Fitting an antibody Fv to an excisionase-family DNA-binding domain

A surface that mixes charged and nonpolar side chains poses a chemical problem: a binder must cover the nonpolar parts while compensating every charge it strips of water. The target here, an excisionase-family DNA-binding domain from Mycolicibacterium, presented such a surface.

Target sequence: MSQDRVRLDAVGDMLTTAQAAKLLGVSQNSIRRYARDGLIPAHKVGKRLLRFRRDDLIRLISKSDKSA

Starting Fv: VH: EVQLLESGGGLVQPGGSLRLSCAASGFTVDDYDMSWVRQAPGKGLEWVSSIGFDEDFTYYADSVKGRFTISRDNSKNTLYLQMNSLRAEDTAVYYCARHAEPFPNEPPEDDVWGQGTTVTVSS VL: QAVLTQPASLSASPGASASLTCTLRSGISVGFKAIYWYQQKPGSPPQYLLRYLSDSTKQQGSGVPSRFSGSKDASANAGILLISGLQSEDEADYYCMISHDDSDVFGGGTKLTVL

Here is the predicted structure of the unmutated complex.
């Protein structure tokens, strides 16, 4: 109910692995490894597809800049 | 209960080939990242190869690239490692491992290891 | 230079604490790596203990006692496995692992002896 409504409202800011890789300037494999490690939350769509929230990816960029 | 059982190890001459199998129960191999990790006698753990659940991308350690092939057969719920052009340095216990990926609305899951199968490469 | 460095051995008394370190090579920041920990007893396969990225992103293995915990020492660029209330059955080899450059990389292992 509310979970479904939130997902519908946020569909436009959910990125594919390829889009996430382009945003961060890394390989798609790096995105999958970040997800496995919990560095960025991954959202499973169906059986084998992943989606990533833009805000989570932007947060990682900001954190990386500060630690450099 | 989640279990992994390796088989197919044995004694082989240098240059020979073996195929290792890892039978899974309690989960579907297609849904997880799966890996092979080896341990030479008296030595530490060394990652060998992985296969990802998404699009079945494969990755190999430099020491085995071009000689080993990881694959899986979802109809048999089994992971494989085809090992060609074997060398003495490949002598080890080979473990199969399942890696769990965290998802926000799912319970956390453990990494799981099999019992290992022994490969000996000797003249 | 090795990607991960662990001391070869460590000794501690029953009931005490042991702090096992896993130091990352210069140029790889511990802050962005989940550190995976495994225990291996003689003649047995490795067993998953826990993984630690941060206090908000960590996972204890099922059945692993709470006296095992993970942390990081940023100034040393190291992951830490803390074992408190040491028991004789904690005597084992301990390996850390990270994902790096499309590979999973293990440390050389630490043999923990409980005297």
């Amino acid at each position: 109910m509310s979970q479904d409504r939130v997902r519908l409202d946020a569909v436009g800011d959910m990125l594919t692995t390829a889009q996430a890789a382009k945003l961060l300037g890394v390989s798609q494999n790096s995105i999958r490894r970040y997800a496995r490690d919990g560095l960025i939350p991954a959202h499973k769509v169906g059986k084998r597809l992943l989606r990533f929230r833009r805000d989570d990816l932007i947060r990682l960029i900001s954190k990386s800049d500060k630690s450099a | 209960e989640v279990q992994l059982l390796e088989s197919g190890g044995g004694l082989v001459q240098p240059g020979g080939s073996l195929r290792l199998s890892c039978a899974a129960s309690g989960f579907t191999v297609d849904d997880y990242d799966m890996s092979w990790v080896r341990q030479a006698p008296g030595k530490g753990l060394e990652w060998v190869s992985s296969i990802g659940f998404d699009e079945d991308f494969t990755y190999y350690a430099d020491s085995v690239k071009g000689r080993f092939t990881i694959s899986r057969d979802n109809s048999k719920n089994t992971l494989y490692l085809q090992m060609n052009s074997l060398r003495a340095e490949d002598t080890a216990v080979y473990y199969c491992a399942r890696h769990a990926e965290p998802f926000p609305n799912e319970p956390p899951e453990d990494d799981v290891w099999g019992q290992g199968t022994t490969v000996t490469v000797s003249s | 230079q090795a990607v991960l460095t662990q001391p070869a051995s460590l000794s501690a008394s029953p009931g005490a604490s042991a702090s096992l370190t896993c130091t990352l090579r210069s140029g790889i920041s511990v802050g962005f790596k989940a550190i995976y920990w495994y225990q291996q007893k003689p003649g047995s396969p490795p067993q998953y203990l826990l993984r630690y990225l941060s206090d908000s992103t960590k996972q204890q293995g099922s059945g692993v006692p709470s006296r095992f915990s993970g942390s990081k020492d940023a100034s040393a660029n190291a992951g830490i496995l803390l074992i408190s209330g040491l028991q004789s059955e904690d005597e084992a080899d301990y390996y850390c692992m990270i994902s790096h450059d499309d590979s999973d990389v293990f440390g050389g292992g630490t043999k923990l002896t409980v005297l």

All structures and effects on binding were computed rather than measured, and reflect how a predictive model judged the interface. The prefixes H: and L: mark the binder's heavy and light chains, and residues without a prefix belong to the target. Numbering is sequential along each chain.

1. The first variant changed F to Y at position H:53 in CDR-H2 and F to W at H:103 in CDR-H3. H:F53 had touched R48 and L50, and H:F103 had rested on A42, K44 and L50. Next to the starting design, this variant was predicted to bind far worse. It could not be placed reliably on the target, so no contacts explained the loss. The starting design remained the current lead.

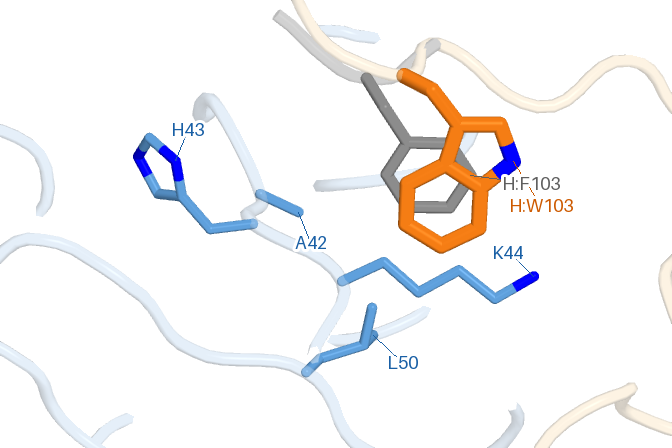
F to W at H:103 beside A42, H43, K44 and L50, with the old side chain gray, the new one orange and target residues blue. In every panel, a dashed line is a polar contact in that particular model; the text follows the consensus of the predictions, so the two can differ.

2. Next came D to Q at H:54 in CDR-H2 and F to Q at H:103. The aspartate had formed a salt bridge with R32, and the phenylalanine had covered A42, K44 and L50. With these mutations, the binder was expected to bind far less avidly. No dependable binding mode emerged. Losing the charge, the ring or both could have been responsible.

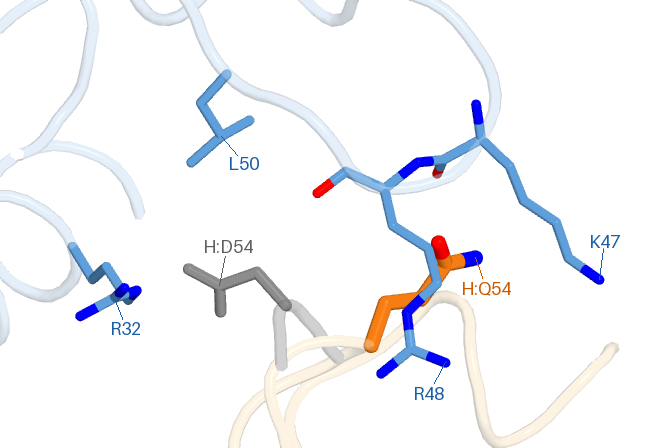
D to Q at H:54 near R32, K47, R48 and L50, with the variant laid onto the earlier pose.

3. This variant changed D to E at H:31 in CDR-H1 and S to N at L:29 in CDR-L1. H:D31 had only grazed K47, and L:S29 had lacked a consistent partner. The binder with these mutations was predicted to outbind the current lead, and both were carried forward. H:E31 lay against K47, perhaps thanks to its extra methylene, while L:N29 just brushed S67. Backbone hydrogen bonding was gained between H:D30 and R48 but lost between CDR-L3 and R33. Neither mutation could be credited alone.

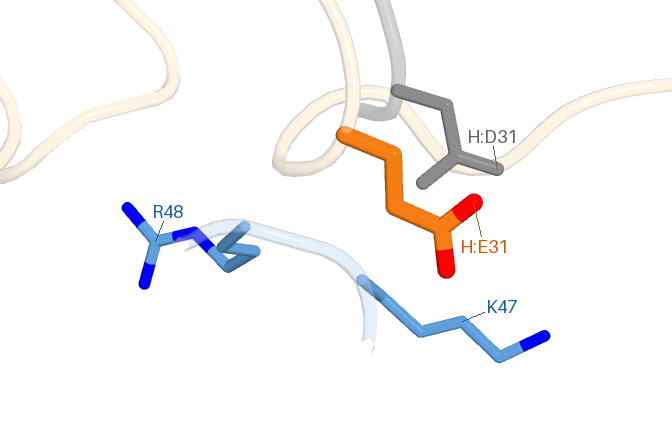
D to E at H:31, shown with K47 and R48.

4. A to Y at L:34 in CDR-L1 was paired with D to H at L:102 in CDR-L3. The alanine had sat against D37, and the aspartate had touched and hydrogen-bonded to N29. Once these were introduced, the modelled interaction weakened sharply, and they were dropped. The complex was too uncertain to interpret, although a tyrosine might not fit where a methyl group had.

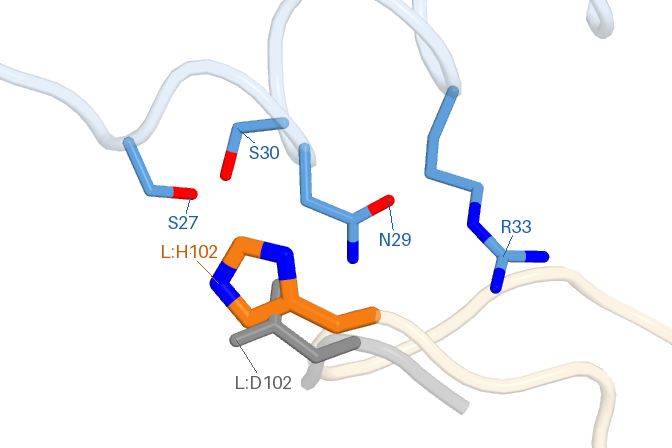
D to H at L:102 near S27, N29, S30 and R33, with the variant superimposed on the earlier pose.

5. Both mutations lay in CDR-H2: D to E at H:54 and F to D at H:57. In the current lead, H:D54 had hydrogen-bonded to T17, paired with R32 and touched L50, while H:F57 had made no lasting contact. Following these mutations, the binder was predicted to bind more strongly, and it became the current lead. H:E54 kept those interactions and also reached L49 and the backbone of L50. H:D57 formed a salt bridge with R32, and CDR-L3 regained its backbone hydrogen bonds to R33. Longer reach and added negative charge beside the arginine may both have helped.

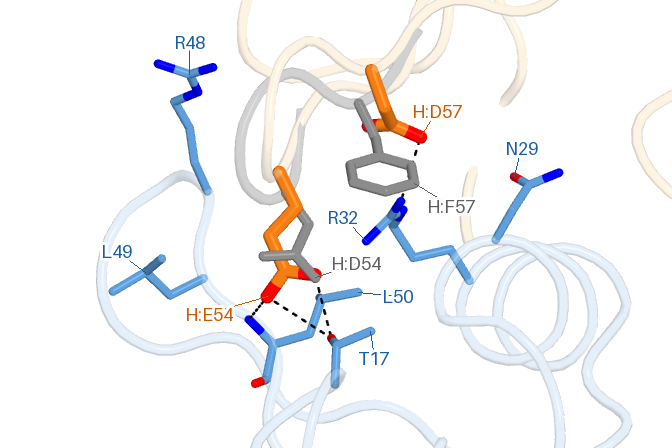
D to E at H:54 and F to D at H:57 among T17, N29, R32, R48, L49 and L50.

6. F to Q at H:53 accompanied A to Y at L:34. H:F53 had lain on R48 and L50, with its backbone hydrogen-bonded to R48, and L:A34 had touched D37. The mutations left the Fv a much weaker predicted binder and were discarded. No trustworthy structure showed why. Both variants with L:Y34 had fared badly, but each carried another mutation.

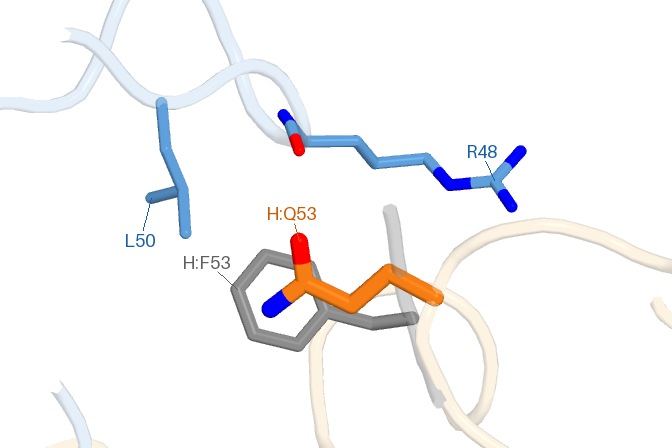
F to Q at H:53 beside R48 and L50, with the variant laid onto the earlier pose.

7. This variant changed D to S at both H:33 in CDR-H1 and L:102. H:D33 had skimmed R36, while L:D102 had hydrogen-bonded to N29 and, through its backbone, to R33. Next to the current lead, the variant was computed to bind far worse and was set aside. Its placement was uncertain, but removing acids near arginines plausibly reduced electrostatic attraction.

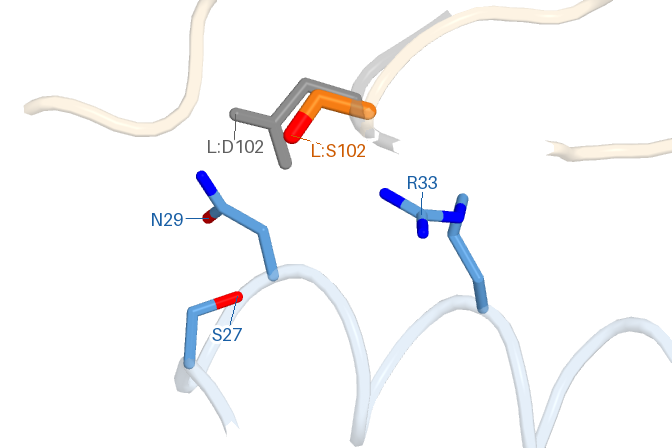
D to S at L:102, shown with S27, N29 and R33.

8. E to D at H:31 was combined with F to L at H:103. The glutamate had packed against K47 in a salt bridge, and the ring had spanned A42, K44 and L50. With these mutations, the binder was expected to bind much less avidly, so neither was kept. H:D31 preserved the K47 interactions, whereas H:L103 reached only K44. Lost nonpolar coverage was a likely cause, though contacts also changed elsewhere.

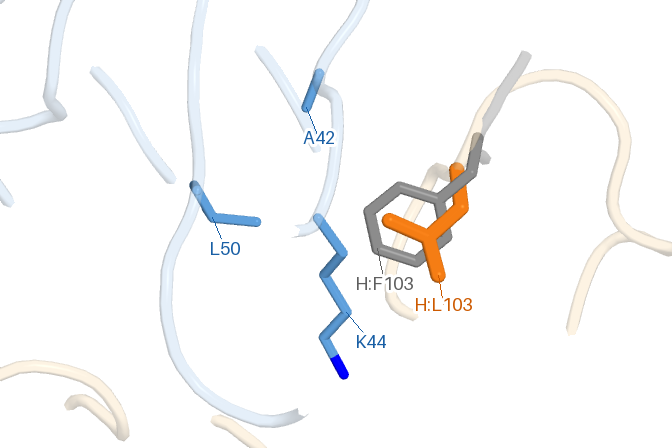
F to L at H:103 beside A42, K44 and L50.

9. In CDR-L1, A to R at L:34 came with Y to K at L:36. Both old residues had touched D37, and the tyrosine had hydrogen-bonded to D37 and the R36 backbone. The binder with this pair was predicted to underperform the current lead by a wide margin. L:R34 bonded to the backbone from A35 to D37, but L:K36 found no stable partner. The pose shifted, and H:D57 lost its salt bridge to R32. Losing the tyrosine or adding positive charge near target arginines may have unsettled the fit.

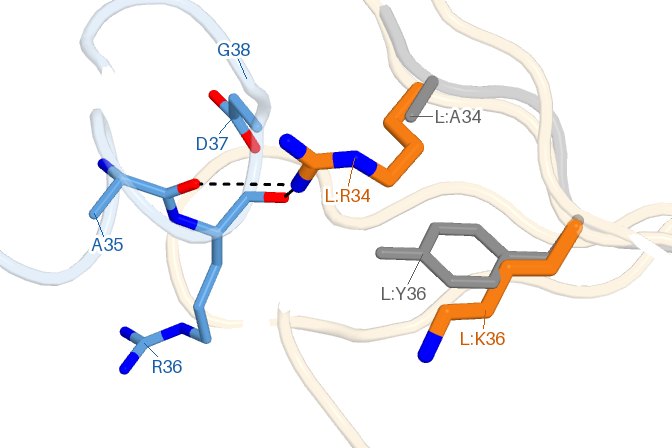
A to R at L:34 and Y to K at L:36 near A35, R36, D37 and G38, with the old binder laid onto the new pose.

10. P to Y at H:104 in CDR-H3 joined A to R at L:34. The proline had rested on H43, and the alanine on D37. Once these were introduced, the computed interaction weakened greatly, and the current lead stood. H:Y104 touched P41 and H43 and made a backbone hydrogen bond with A42, while L:R34 engaged D37 and the R36 backbone. However, H:P102 lost its packing on R36, and L:Y36 its hydrogen bond there. The new contacts may have displaced more useful ones.

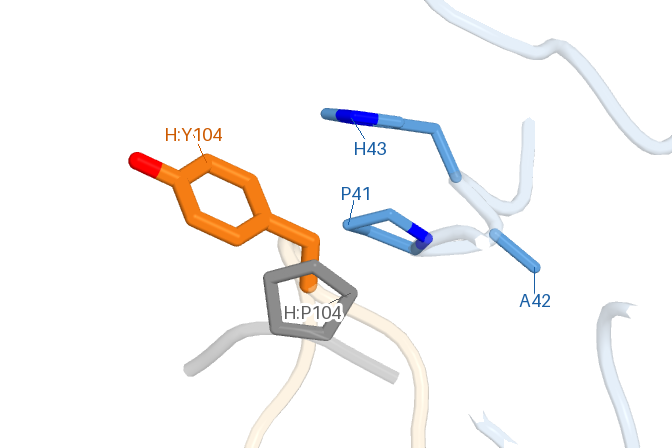
P to Y at H:104, shown with P41, A42 and H43.

11. This variant changed E to W at H:101 in CDR-H3 and A to K at L:34, replacing residues that had touched R36 and D37, respectively. Following these mutations, the binder was predicted to bind more weakly and was not retained. H:W101 spread across R32, A35, R36, A42 and L50. L:K34 touched D37 and bonded to the R36 backbone, which L:Y36 released, while H:E54 lost L49 and its bond to the L50 backbone. The added bulk may have disturbed neighboring interactions.

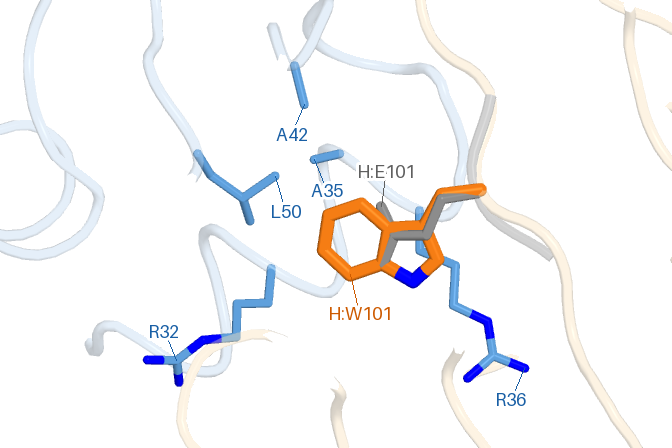
E to W at H:101 among R32, A35, R36, A42 and L50.

12. F to W at H:53 was paired with E to D at H:54. H:F53 had contacted R48 and L50, and H:E54 had engaged T17, R32, L49 and L50. The pair left the Fv a far weaker binder in the prediction and was dropped. H:W53 kept the old contacts and added K44. H:D54 still met T17, R32 and L50 but lacked the L49 contact and the bond to the L50 backbone. A shorter acid or an oversized ring may have hurt, though these modest changes hardly explained so large a loss.

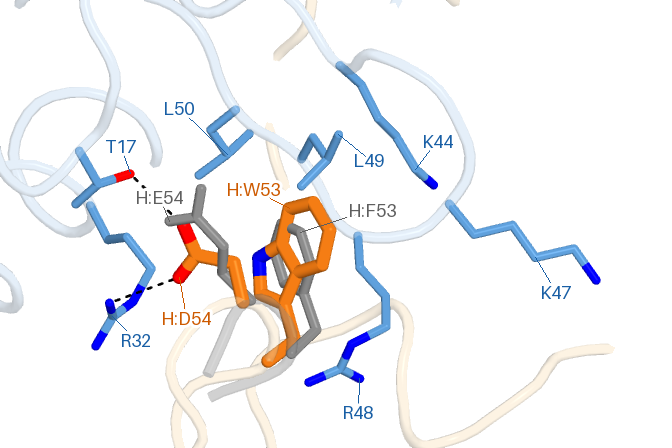
E to D at H:54 and F to W at H:53 near T17, R32, K44, R48, L49 and L50.

13. E to V at H:55 in CDR-H2 accompanied F to Y at H:103. The glutamate had only brushed R32, while the phenylalanine had covered A42, K44 and L50. Next to the current lead, this variant was modelled as binding worse. H:V55 lightly touched R32 and R48, H:Y103 no longer packed against L50, and H:D30 lost its salt bridge to R48. A hydroxyl in a nonpolar patch or the missing negative charge could have accounted for it.

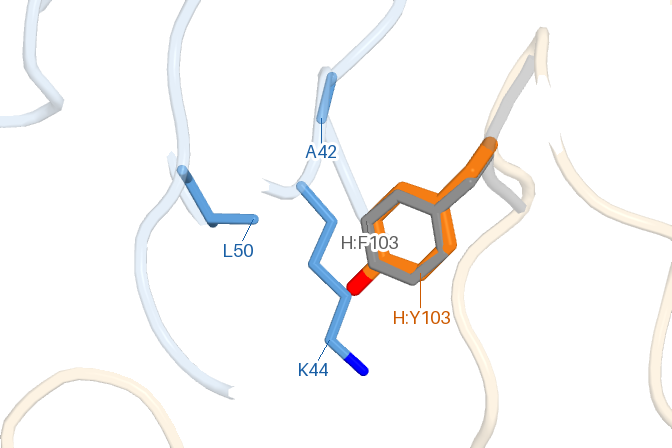
F to Y at H:103 beside A42, K44 and L50.

14. This variant changed L to M at L:53 in CDR-L2 and S to A at L:99 in CDR-L3. The leucine had leaned on target L39, and the serine had touched and hydrogen-bonded to R33. With these mutations, the binder was expected to bind less avidly and was set aside. Both new residues kept the packing, but the hydrogen bond to R33 disappeared, as did that between L:D102 and N29. These uncompensated polar losses may have contributed.

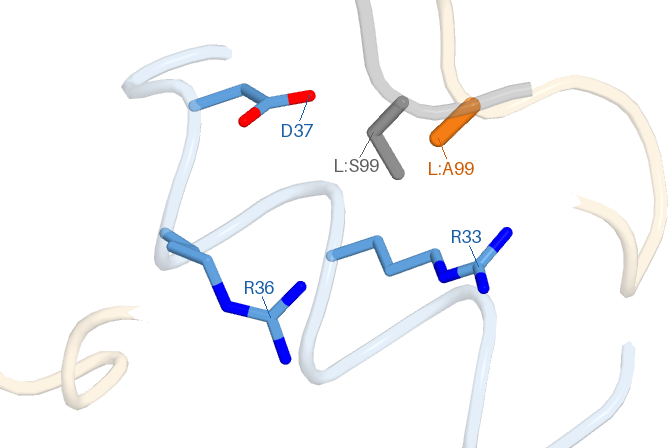
S to A at L:99, shown with R33, R36 and D37.

15. E to W at H:101 was now combined with A to R at L:34, where the old residues had met R36 and D37, respectively. The binder with these mutations was predicted to underperform the current lead. H:W101 again covered R32, A35, R36, A42 and L50, and L:R34 bonded to the backbones of R36 and D37. L:Y36 lost its hydrogen bonds to both, suggesting that long basic side chains at L:34 competed with the tyrosine.

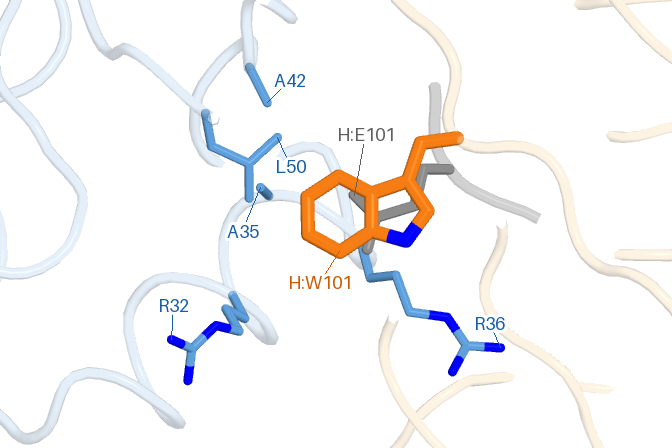
E to W at H:101, shown with R32, A35, R36, A42 and L50.

16. P to N at H:102 in CDR-H3 came with S to G at L:99. The proline had lain against R36, and the serine had hydrogen-bonded to R33. Once these were introduced, the predicted interaction persisted at about the same strength, and the current lead stayed. H:N102 touched G38, and L:G99 scarcely reached R33. New packing by H:P104 on P41 and by L:F32 on target L39 may have offset the losses.

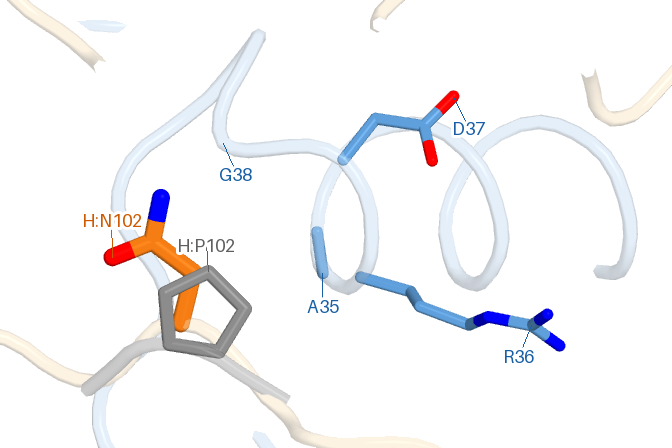
P to N at H:102 near A35, R36, D37 and G38.

17. E to S at H:101 was paired with S to G at L:99. The glutamate had rested on R36, and the serine had touched and hydrogen-bonded to R33. Following these mutations, the binder was predicted to bind more strongly, and both were kept. H:S101 only grazed R36, as L:G99 did R33, and the pose shifted. H:D33 gained a salt bridge with R32, and H:F53 settled against that arginine, while some contacts with K47 and R48 were lost. Smaller side chains may have let the Fv seat itself better, though neither mutation was tested alone.

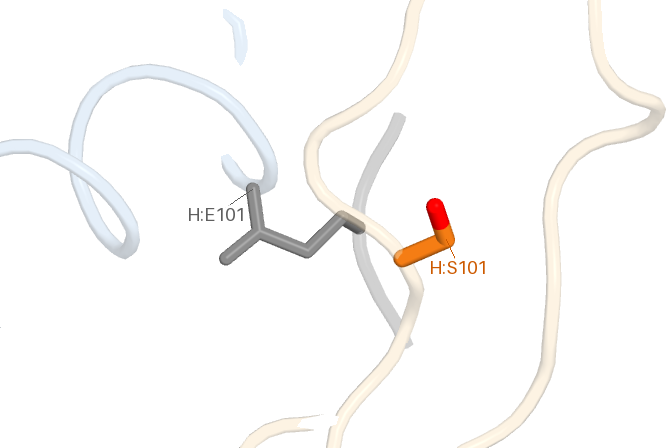
E to S at H:101, with the old binder laid onto the new pose.

Variant 17 was the best overall, with a confidently modelled interface and far better predicted binding than the start. It carried H:E31, H:E54, H:D57, H:S101, L:N29 and L:G99.

Final Fv: VH: EVQLLESGGGLVQPGGSLRLSCAASGFTVDEYDMSWVRQAPGKGLEWVSSIGFEEDDTYYADSVKGRFTISRDNSKNTLYLQMNSLRAEDTAVYYCARHASPFPNEPPEDDVWGQGTTVTVSS VL: QAVLTQPASLSASPGASASLTCTLRSGINVGFKAIYWYQQKPGSPPQYLLRYLSDSTKQQGSGVPSRFSGSKDASANAGILLISGLQSEDEADYYCMIGHDDSDVFGGGTKLTVL

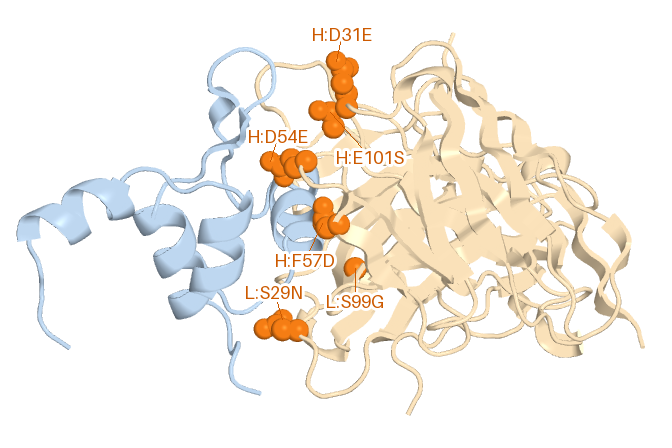
The final complex, with the target pale blue, the binder pale orange and side chains that differ from the start as orange spheres.

Overall, the predictions favored acids facing the target's arginines. In the final model, H:D33, H:E54 and H:D57 converged on R32, with H:D33 also reaching R36, while H:D30 paired with R48 and L:D104 with R33. The better designs had glutamate rather than aspartate at H:31 and H:54, and kept aspartate at L:102 beside N29.

For packing, they favored phenylalanine at H:53, finally against R32, and at H:103, against K44, R48, L49 and L50, with proline at H:104. At D37 they favored a small L:A34 next to a hydrogen-bonding L:Y36. Serine at H:101 and glycine at L:99 were favored together, despite making little contact themselves.

The predictions argued against replacing either heavy-chain phenylalanine, even with another aromatic, and against bulky or basic residues at L:34, tryptophan at H:101, or removing the acids at H:33 and L:102. Because mutations came in pairs, these preferences remained inferences. Larger side chains repeatedly added contacts in variants that ranked lower, so the predictions favored a good fit across the whole interface over extra contact at any one position.